The target was an Hsp20/alpha crystallin family protein from Cyanophyceae, possibly a single domain of it, and the binder was a nanobody.

Target sequence: MVQPQLNHNSTMRTVTTDDIQTWVPRSLARKHLGISDTQLRRDQTVLLELEVPGFDYEPYDEGFTADAFIVLRQFRELVRQKGRRHAIRDINQKMEQYYERS

Starting nanobody: QVQLQESGGGLVQAGGSLRLSCTTSGLTSSIPILSWFRQAPGEEREFVGAIVLVFGLPDYADSVKGRFTISRDNAKNTFYLQMNSLKTEDTAVYYCAALARDIPGRRRRLKYWGQGTQVTVSS

Folding the sequences together gives this model.
Amino acid sequence: MVQPQLNHNSTMRTVTTDDIQTWVPRSLARKHLGISDTQLRRDQTVLLELEVPGFDYEPYDEGFTADAFIVLRQFRELVRQKGRRHAIRDINQKMEQYYERS
Amino acid sequence: QVQLQESGGGLVQAGGSLRLSCTTSGLTSSIPILSWFRQAPGEEREFVGAIVLVFGLPDYADSVKGRFTISRDNAKNTFYLQMNSLKTEDTAVYYCAALARDIPGRRRRLKYWGQGTQVTVSS
Repeated sequence: MVQPQLNHNSTMRTVTTDDIQTWVPRSLARKHLGISDTQLRRDQTVLLELEVPGFDYEPYDEGFTADAFIVLRQFRELVRQKGRRHAIRDINQKMEQYYERS
Repeated sequence: QVQLQESGGGLVQAGGSLRLSCTTSGLTSSIPILSWFRQAPGEEREFVGAIVLVFGLPDYADSVKGRFTISRDNAKNTFYLQMNSLKTEDTAVYYCAALARDIPGRRRRLKYWGQGTQVTVSS
């Protein structure tokens, strides 16, 4: 059984530009972030538990949408800058402001 | 219904600047990610940059880093792409895109696109 790929079976002319999405496989995501699979799973768990807006991920996905990957990359940058505990605290504060404005 | 409308495109000389706007409407909540893409004739649509609103951090394609800036108007649902030091290679139709759900109950958001605005950089 062939797993779906980003824009698989489609060319630019057969897929509407309104529906084009970029897919980042897990192996490529790990290489870009410079982390182990264990660390990636840990980060995913945090982002899902916090319900970070824009991090749409299903438990059995073999990769990430481009938007989910951007969220993941920015989370890793926050962790690099200030450590995991401070990054999570900052995200919780930002999420309170984000949802209050909604 | 979610709608995005780009504006601010036009003709500009190389080395010049232009600011694009993306006005959002039909939303009941904030957009989590706003992205800019561009497409030149005969080319695939190319990522330009994005901002993740909860983090407030932008991300840019290497080809535009240092020249383009994404920002937003806190008082309105309008996002900007400030383009400086423009090159003829920047000529394209520019699109904004935002995540939203199109059907109640859908687990994964879809990306909605504006109609595009033409940017032409002459030498």

Structures and binding outcomes alike were computational estimates, and none was measured. Nanobody residues are numbered sequentially, without an antibody numbering scheme, and every change was in the nanobody.

The starting design lay across the target's helices and an adjoining loop. In CDR2, Val54 and Phe55 rested on largely hydrophobic target residues, including Val71, Leu78, Ile91, Met95 and Tyr98, while Asp59 paired with target Arg73. CDR1 touched target Pro53 and Gly54, and basic CDR3 residues met target Asp56, Glu58, Asp61 and Asp67. This design was the first template, meaning the running best against which each candidate was compared.

## Candidate 1: Leu57Lys + Leu110Phe

Leu57 in CDR2 lay against target Leu78 and made a backbone hydrogen bond to target Gln74; Leu110 in CDR3 had no lasting contact. The candidate was predicted to bind better and became the template. Lys57 kept only the hydrogen bond, and Phe110 stayed off the target. Neither explained the gain, though the nanobody shifted, bringing framework Phe37 onto target Ala66.

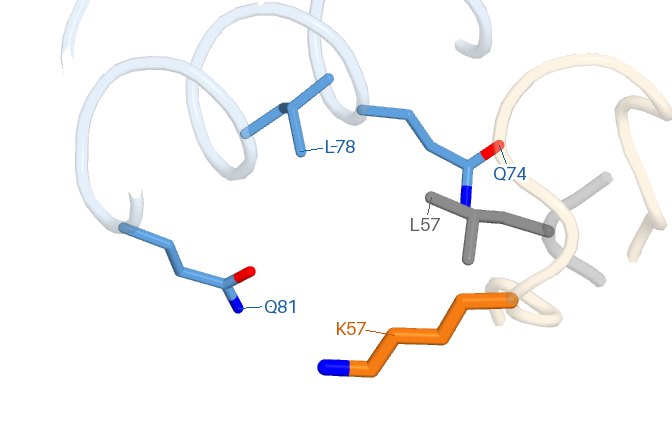
Leu57Lys near target Gln74, Leu78 and Gln81, with the old side chain gray, the new one orange and target residues blue. Only one of the repeated predictions is pictured each time, with dashes for its possible hydrogen bonds; only those that persist from model to model count as bonds in the text.

## Candidate 2: Phe55Gly + Tyr112His

The nanobody's Phe55 nestled among target Val71, Gln74, Phe75, Leu78 and Ile91, whereas Tyr112 in CDR3 made no consistent contact. The calculation strongly disfavored this pair and found no reliable binding arrangement. Removing the ring probably emptied a hydrophobic pocket, although that change was not tested alone.

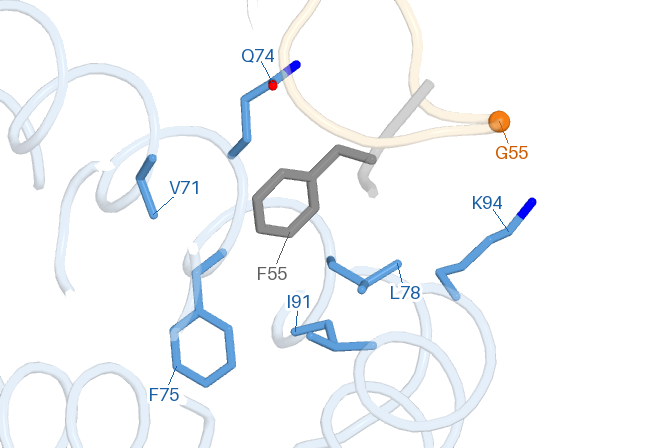
Phe55Gly laid onto the template's pose, among target Val71, Gln74, Phe75, Leu78 and Ile91.

## Candidate 3: Leu99Phe + Arg101Lys

In CDR3, Leu99 grazed target Pro53, Gly54 and Asp67, and Arg101 had no regular partner. Predicted binding was much worse. Phe99 pressed on target Gly54 and Asp67, Lys101 reached target Tyr98 and Ser102, and the nanobody's Lys111 lost its packing against Asp67. A rigid ring may fit poorly beside that aspartate, but the contacts did not account for so large a drop.

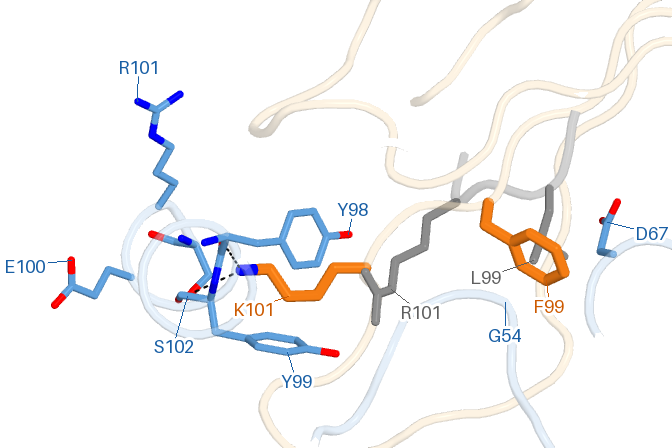
Leu99Phe + Arg101Lys with target Gly54, Asp67, Tyr98 and Ser102.

## Candidate 4: Val54Leu + Leu99Ala

Val54 sat against target Lys94, Met95 and Tyr99, and Leu99 lightly met the target around Gly54 and Asp67. Together the changes were predicted to be harmful. Leu54 traded target Tyr99 for Val52, the nanobody's Leu53 left target Tyr98, and Ala99 only brushed Asp67. Extra bulk at 54 may have displaced CDR2, or alanine may have been too short at 99.

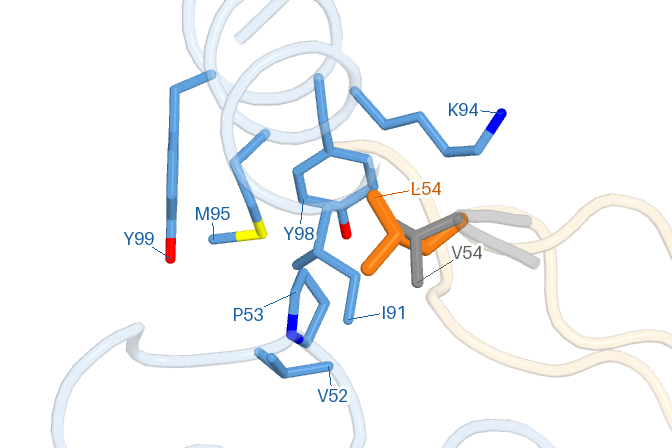
Val54Leu beside target Val52, Lys94, Met95, Tyr98 and Tyr99.

## Candidate 5: Ser30Gly + Asp59Glu

Ser30 in CDR1 touched target Tyr98, while Asp59 formed a salt bridge with target Arg73 and contacted Gln74. Predicted binding was essentially unchanged, and the template stayed. Gly30 made only faint contact, but Glu59 preserved the bridge and reached target Ile70, suggesting that either acid could serve Arg73.

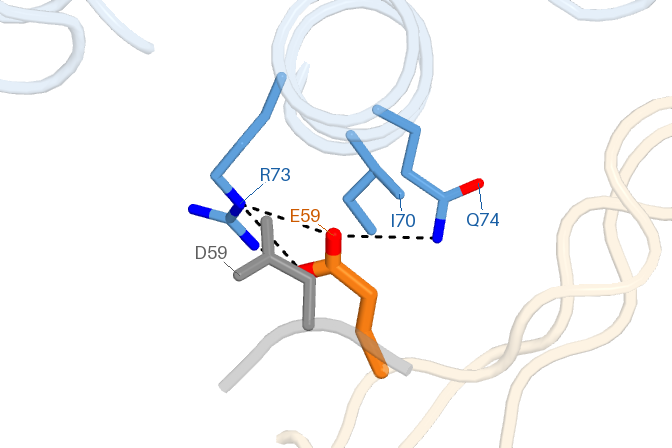
Asp59Glu with target Ile70, Arg73 and Gln74.

## Candidate 6: Pro32Ala + Ile103Ala

Pro32 in CDR1 leaned on target Pro53 and Tyr99; Ile103 in CDR3 did not engage the target. The calculation favored this candidate, and both changes were carried forward. Ala32 retained target Pro53, and Ala103 remained unengaged. The nanobody's Ile31 gained a backbone hydrogen bond to target Tyr98, and Leu99 settled against Asp67. Removing proline's constraint may have let CDR1 seat more closely.

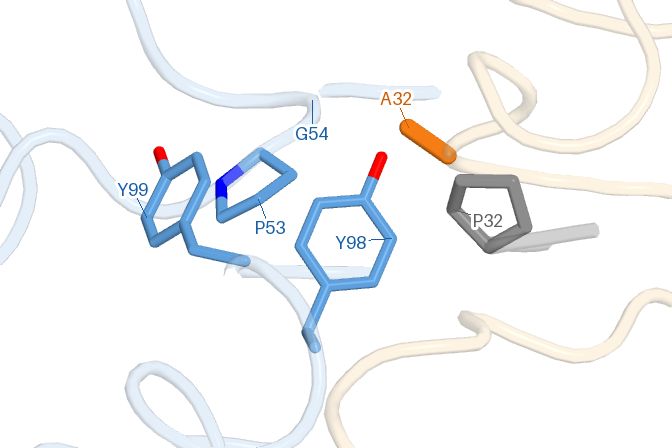
Pro32Ala near target Pro53, Gly54, Tyr98 and Tyr99.

## Candidate 7: Leu99Ser + Ala103Glu

Leu99 now rested on target Gly54 and Asp67, and Ala103 had no partner. This candidate was predicted to bind worse. Ser99 scarcely reached Asp67, and Glu103 found no contact. As with alanine, a short residue at 99 probably left a gap, though added negative charge near an acidic surface could also have contributed.

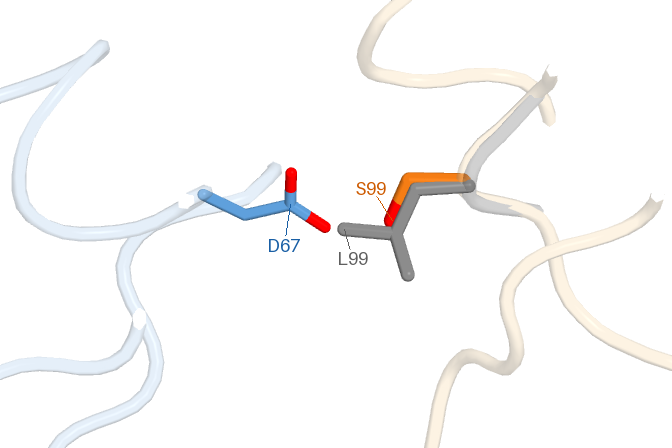
Leu99Ser near target Asp67, with the old binder laid onto the new pose.

## Candidate 8: Ser30Arg + Ala100Val + Pro104Arg + Arg109Ser

Ser30 skimmed target Tyr98, and Ala100 and Pro104 in CDR3 lacked stable contacts. Arg109 engaged target Pro53, bridged to Asp56 and hydrogen-bonded to Tyr98. The combination was predicted to be helpful and became the template.

Arg30 still only skimmed Tyr98, Val100 stayed clear, Arg104 reached target Tyr99, and Ser109 hydrogen-bonded to Asp56 through backbone and side chain. The nanobody's Arg101 took over the bond to Tyr98. CDR3 may have found a better arrangement, but no single change could be credited.

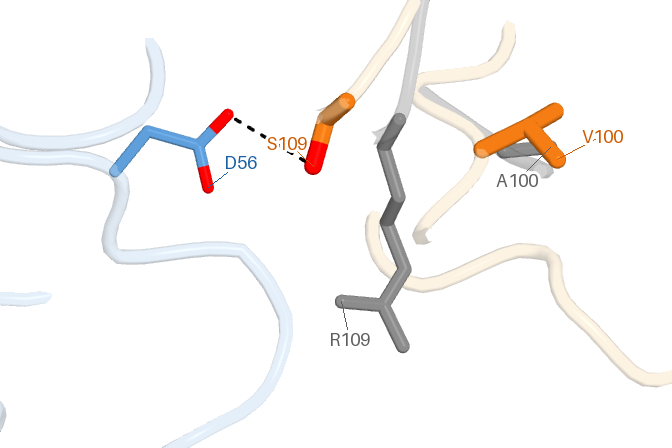
Arg109Ser + Ala100Val with target Asp56, the old binder laid onto the new pose.

## Candidate 9: Arg104Lys + Tyr112Phe

Arg104 lay on target Tyr99, and Tyr112 made no persistent contact. The pair was predicted to be harmless, without earning a place in the template. Neither new residue held on to the target, so the contact from 104 to Tyr99 appeared dispensable.

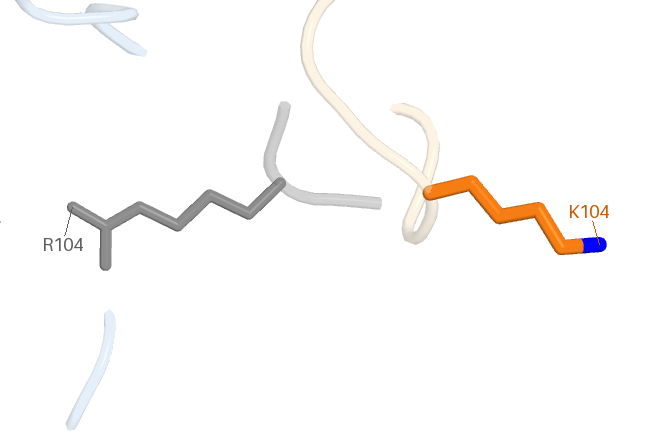
Arg104Lys, with the old binder laid onto the new pose and no target residue near enough to draw.

## Candidate 10: Pro58Tyr + Leu99Arg + Ser109Phe + Tyr112Leu

Pro58 in CDR2 brushed target Gln74, Leu99 contacted target Gly54 and Asp67, Ser109 bonded to target Asp56, and Tyr112 was free. The calculation showed no clear preference, so the template remained. Arg99 formed salt bridges with target Asp19, Asp56 and Asp67, and Phe109 covered the target loop from Pro53 to Asp56. Tyr58 and Leu112 added little. The cost of stripping water from charged groups may have offset the new contacts.

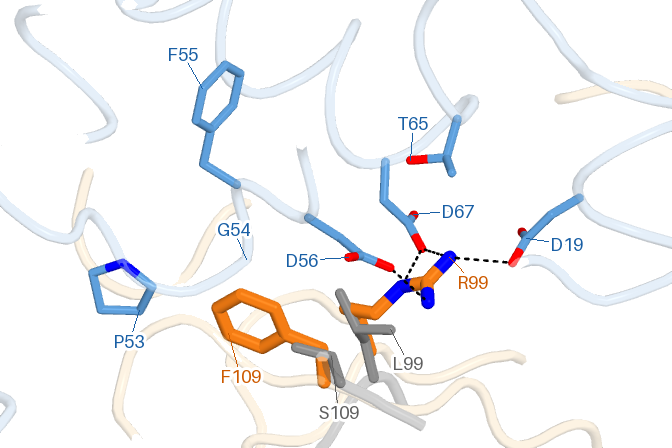
Leu99Arg + Ser109Phe with target Asp19, Pro53, Gly54, Phe55, Asp56 and Asp67.

## Candidate 11: Ser29Glu + Ile33Tyr

In CDR1, Ser29 touched target Ser102, and Ile33 sat against target Gly54 and Asp67. These changes were predicted to be very harmful. Glu29 made only glancing contacts, while Tyr33 hydrogen-bonded to Asp67 and reached target Ile70. Meanwhile the nanobody's Val54 lost target Pro53 and Tyr98, and its Arg101 lost the bond to Tyr98. The large ring may have levered neighboring loops away, although Glu29 could share responsibility.

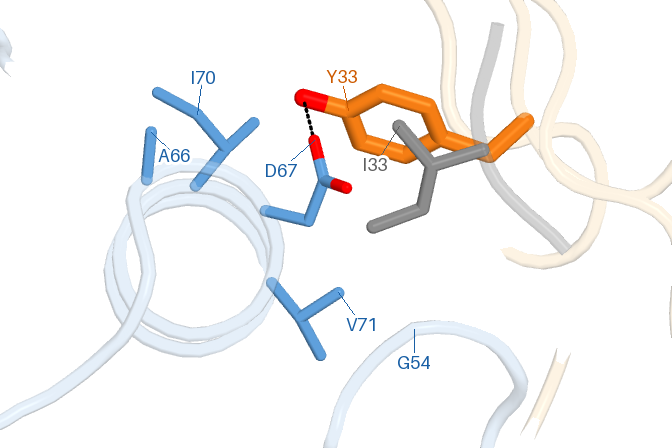
Ile33Tyr among target Gly54, Asp67, Ile70 and Val71.

## Candidate 12: Leu99Arg + Arg104Met

Leu99 lay against target Gly54 and Asp67, and Arg104 against target Tyr99. The candidate was predicted to bind about as well as the template and was not retained. Arg99 bridged to target Asp56 and Asp67, but Met104 made no contact and the nanobody's Ser109 lost its backbone bond to Asp56. Long, flexible arginine again seemed a workable substitute for leucine.

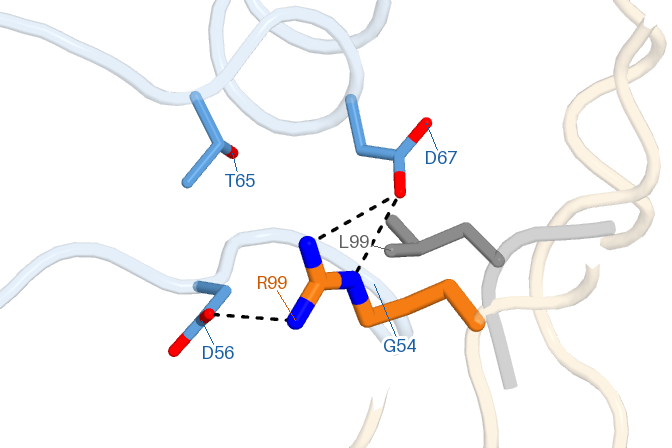
Leu99Arg with target Gly54, Asp56, Thr65 and Asp67.

## Candidate 13: Pro58Ile + Gly105Trp

Pro58 made slight contact with target Gln74, as did Gly105 in CDR3 with target Glu51. The predicted effect was neutral, leaving the template in place. Ile58 remained marginal, while Trp105 lay against Glu51 and hydrogen-bonded to it. Losses elsewhere, including the contact of the nanobody's Phe55 with target Leu78, may have cancelled any gain.

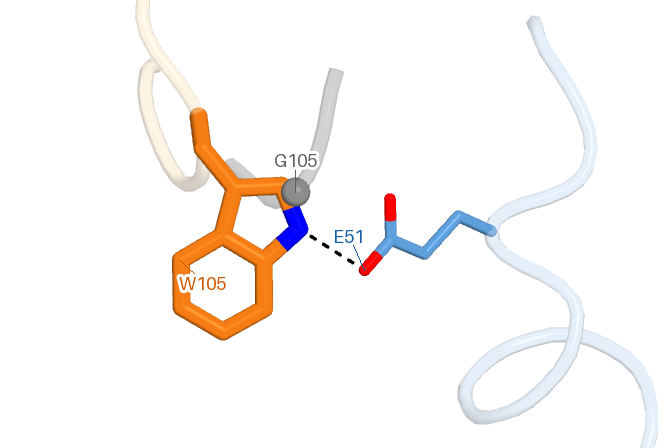
Gly105Trp beside target Glu51.

## Candidate 14: Ile33Thr + Arg104Tyr

Ile33 contacted target Gly54 and Asp67, and Arg104 contacted target Tyr99. Binding was predicted to improve, and both changes entered the template. Thr33 only grazed the same partners, and Tyr104 had none. However, the framework moved in, with Phe37 meeting target Thr22 and Ala66, and Glu44 meeting target Gln21. A smaller, more polar residue beside Asp67 may have permitted this, though it was not tested separately.

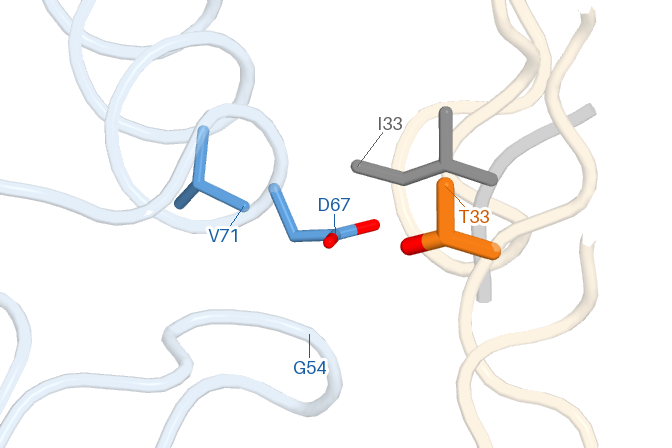
Ile33Thr near target Gly54, Asp67 and Val71.

## Candidate 15: Lys57His + Ser109Asn

Lys57 and Ser109 made backbone hydrogen bonds to target Gln74 and Asp56, respectively. The calculation neither favored nor disfavored the changes, and they were dropped. His57 kept its backbone bond and added a side-chain bond to Gln74, while Asn109 bonded to Asp56 through its side chain. Both positions seemed tolerant, perhaps because their partners stayed engaged.

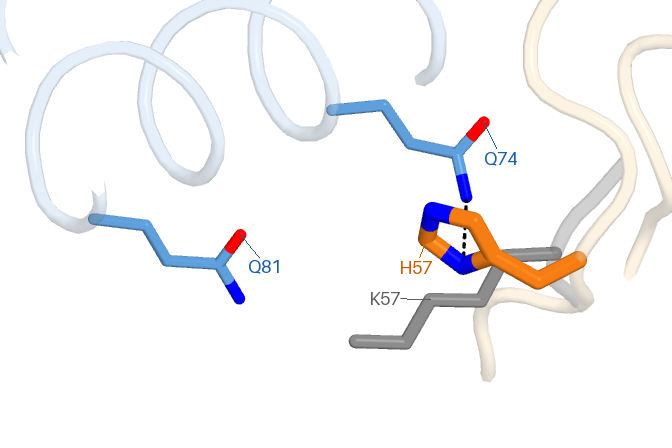
Lys57His with target Gln74 and Gln81.

## Candidate 16: Val54Trp + Lys111Tyr

Val54 fitted among target Pro53, Lys94, Met95 and Tyr98, and Lys111 in CDR3 formed a salt bridge with target Asp67. This candidate was predicted to bind far worse, with no trustworthy placement on the target. Tryptophan probably overfilled the space at 54, and tyrosine could not supply the charge at 111; either might have caused the drop.

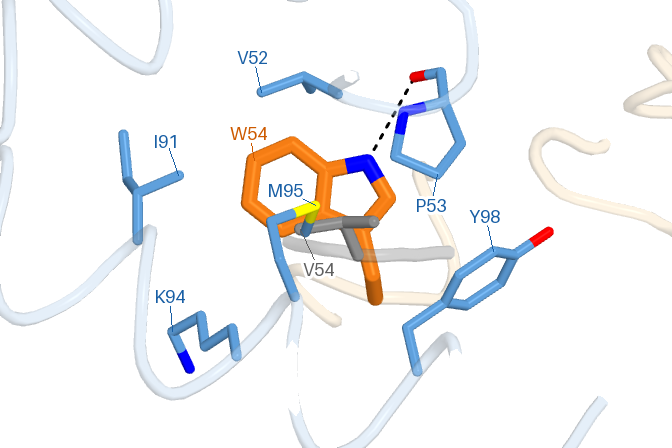
Val54Trp with target Pro53, Lys94, Met95 and Tyr98.

## Candidate 17: Val52Thr + Phe55Ile + Leu99Asp + Arg108His

The nanobody's Val52 touched target Val71, and its Phe55 occupied the pocket by target Leu78 and Ile91. Leu99 contacted target Gly54, Asp56 and Asp67, while Arg108 bridged to target Asp56 and Asp61. The calculation heavily disfavored the set.

Thr52 gained hydrogen bonds to target Gln74, and Ile55 still reached the pocket. However, Asp99 faced the like charge of Asp67, His108 replaced salt bridges with hydrogen bonds to target Asp56 and Glu58, and the framework contacts from candidate 14 disappeared. A poorer charge match was a plausible cause.

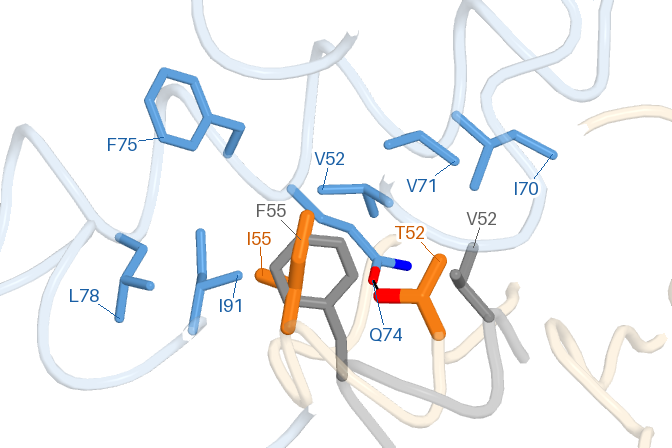
Phe55Ile + Val52Thr with target Val71, Gln74, Phe75, Leu78 and Ile91.

## The final design and the target's preferences

Candidate 14 was the best overall, with a confidently modelled interface and far better predicted binding than the start. It carried Ser30Arg + Pro32Ala + Ile33Thr + Leu57Lys + Ala100Val + Ile103Ala + Pro104Tyr + Arg109Ser + Leu110Phe.

Final nanobody: QVQLQESGGGLVQAGGSLRLSCTTSGLTSRIATLSWFRQAPGEEREFVGAIVLVFGKPDYADSVKGRFTISRDNAKNTFYLQMNSLKTEDTAVYYCAALVRDAYGRRRSFKYWGQGTQVTVSS

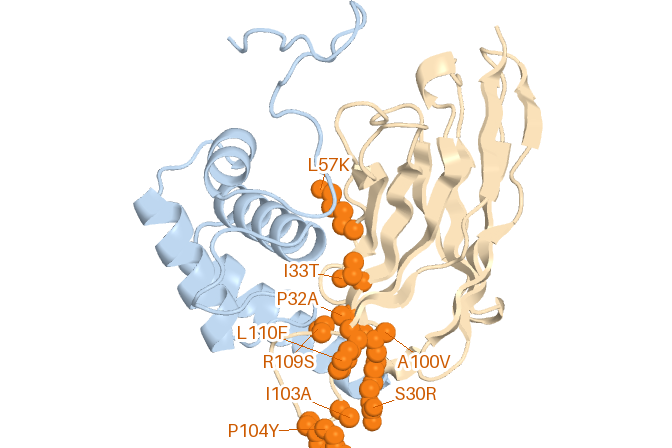
The final complex, with the target pale blue, the nanobody pale orange and side chains differing from the start as orange spheres.

Because changes always came in groups, preferences at single positions remained inferences. The predictions favored a hydrophobic CDR2 core, with compact Val54 against target Met95 and Tyr98, and Phe55 among target Val71, Leu78 and Ile91. Around it they favored matched charges: an acid at nanobody position 59 for target Arg73, Arg108 for target Asp56 and Asp61, and Lys111 for target Asp67.

Leucine or arginine suited nanobody position 99, and Arg101 lay against target Tyr98. Small residues at 32 and 33 accompanied the gains, and framework Phe37 and Phe47 rested on target Ala66 and Ile70 in the final design. Nanobody positions 57, 58, 104 and 109 tolerated variety, but extra contacts alone did not ensure better predicted binding. The calculation argued against designs that emptied the pocket at 55, enlarged 33 or 54, removed the positive charge at 108 or 111, or put a short, aromatic or acidic residue at 99.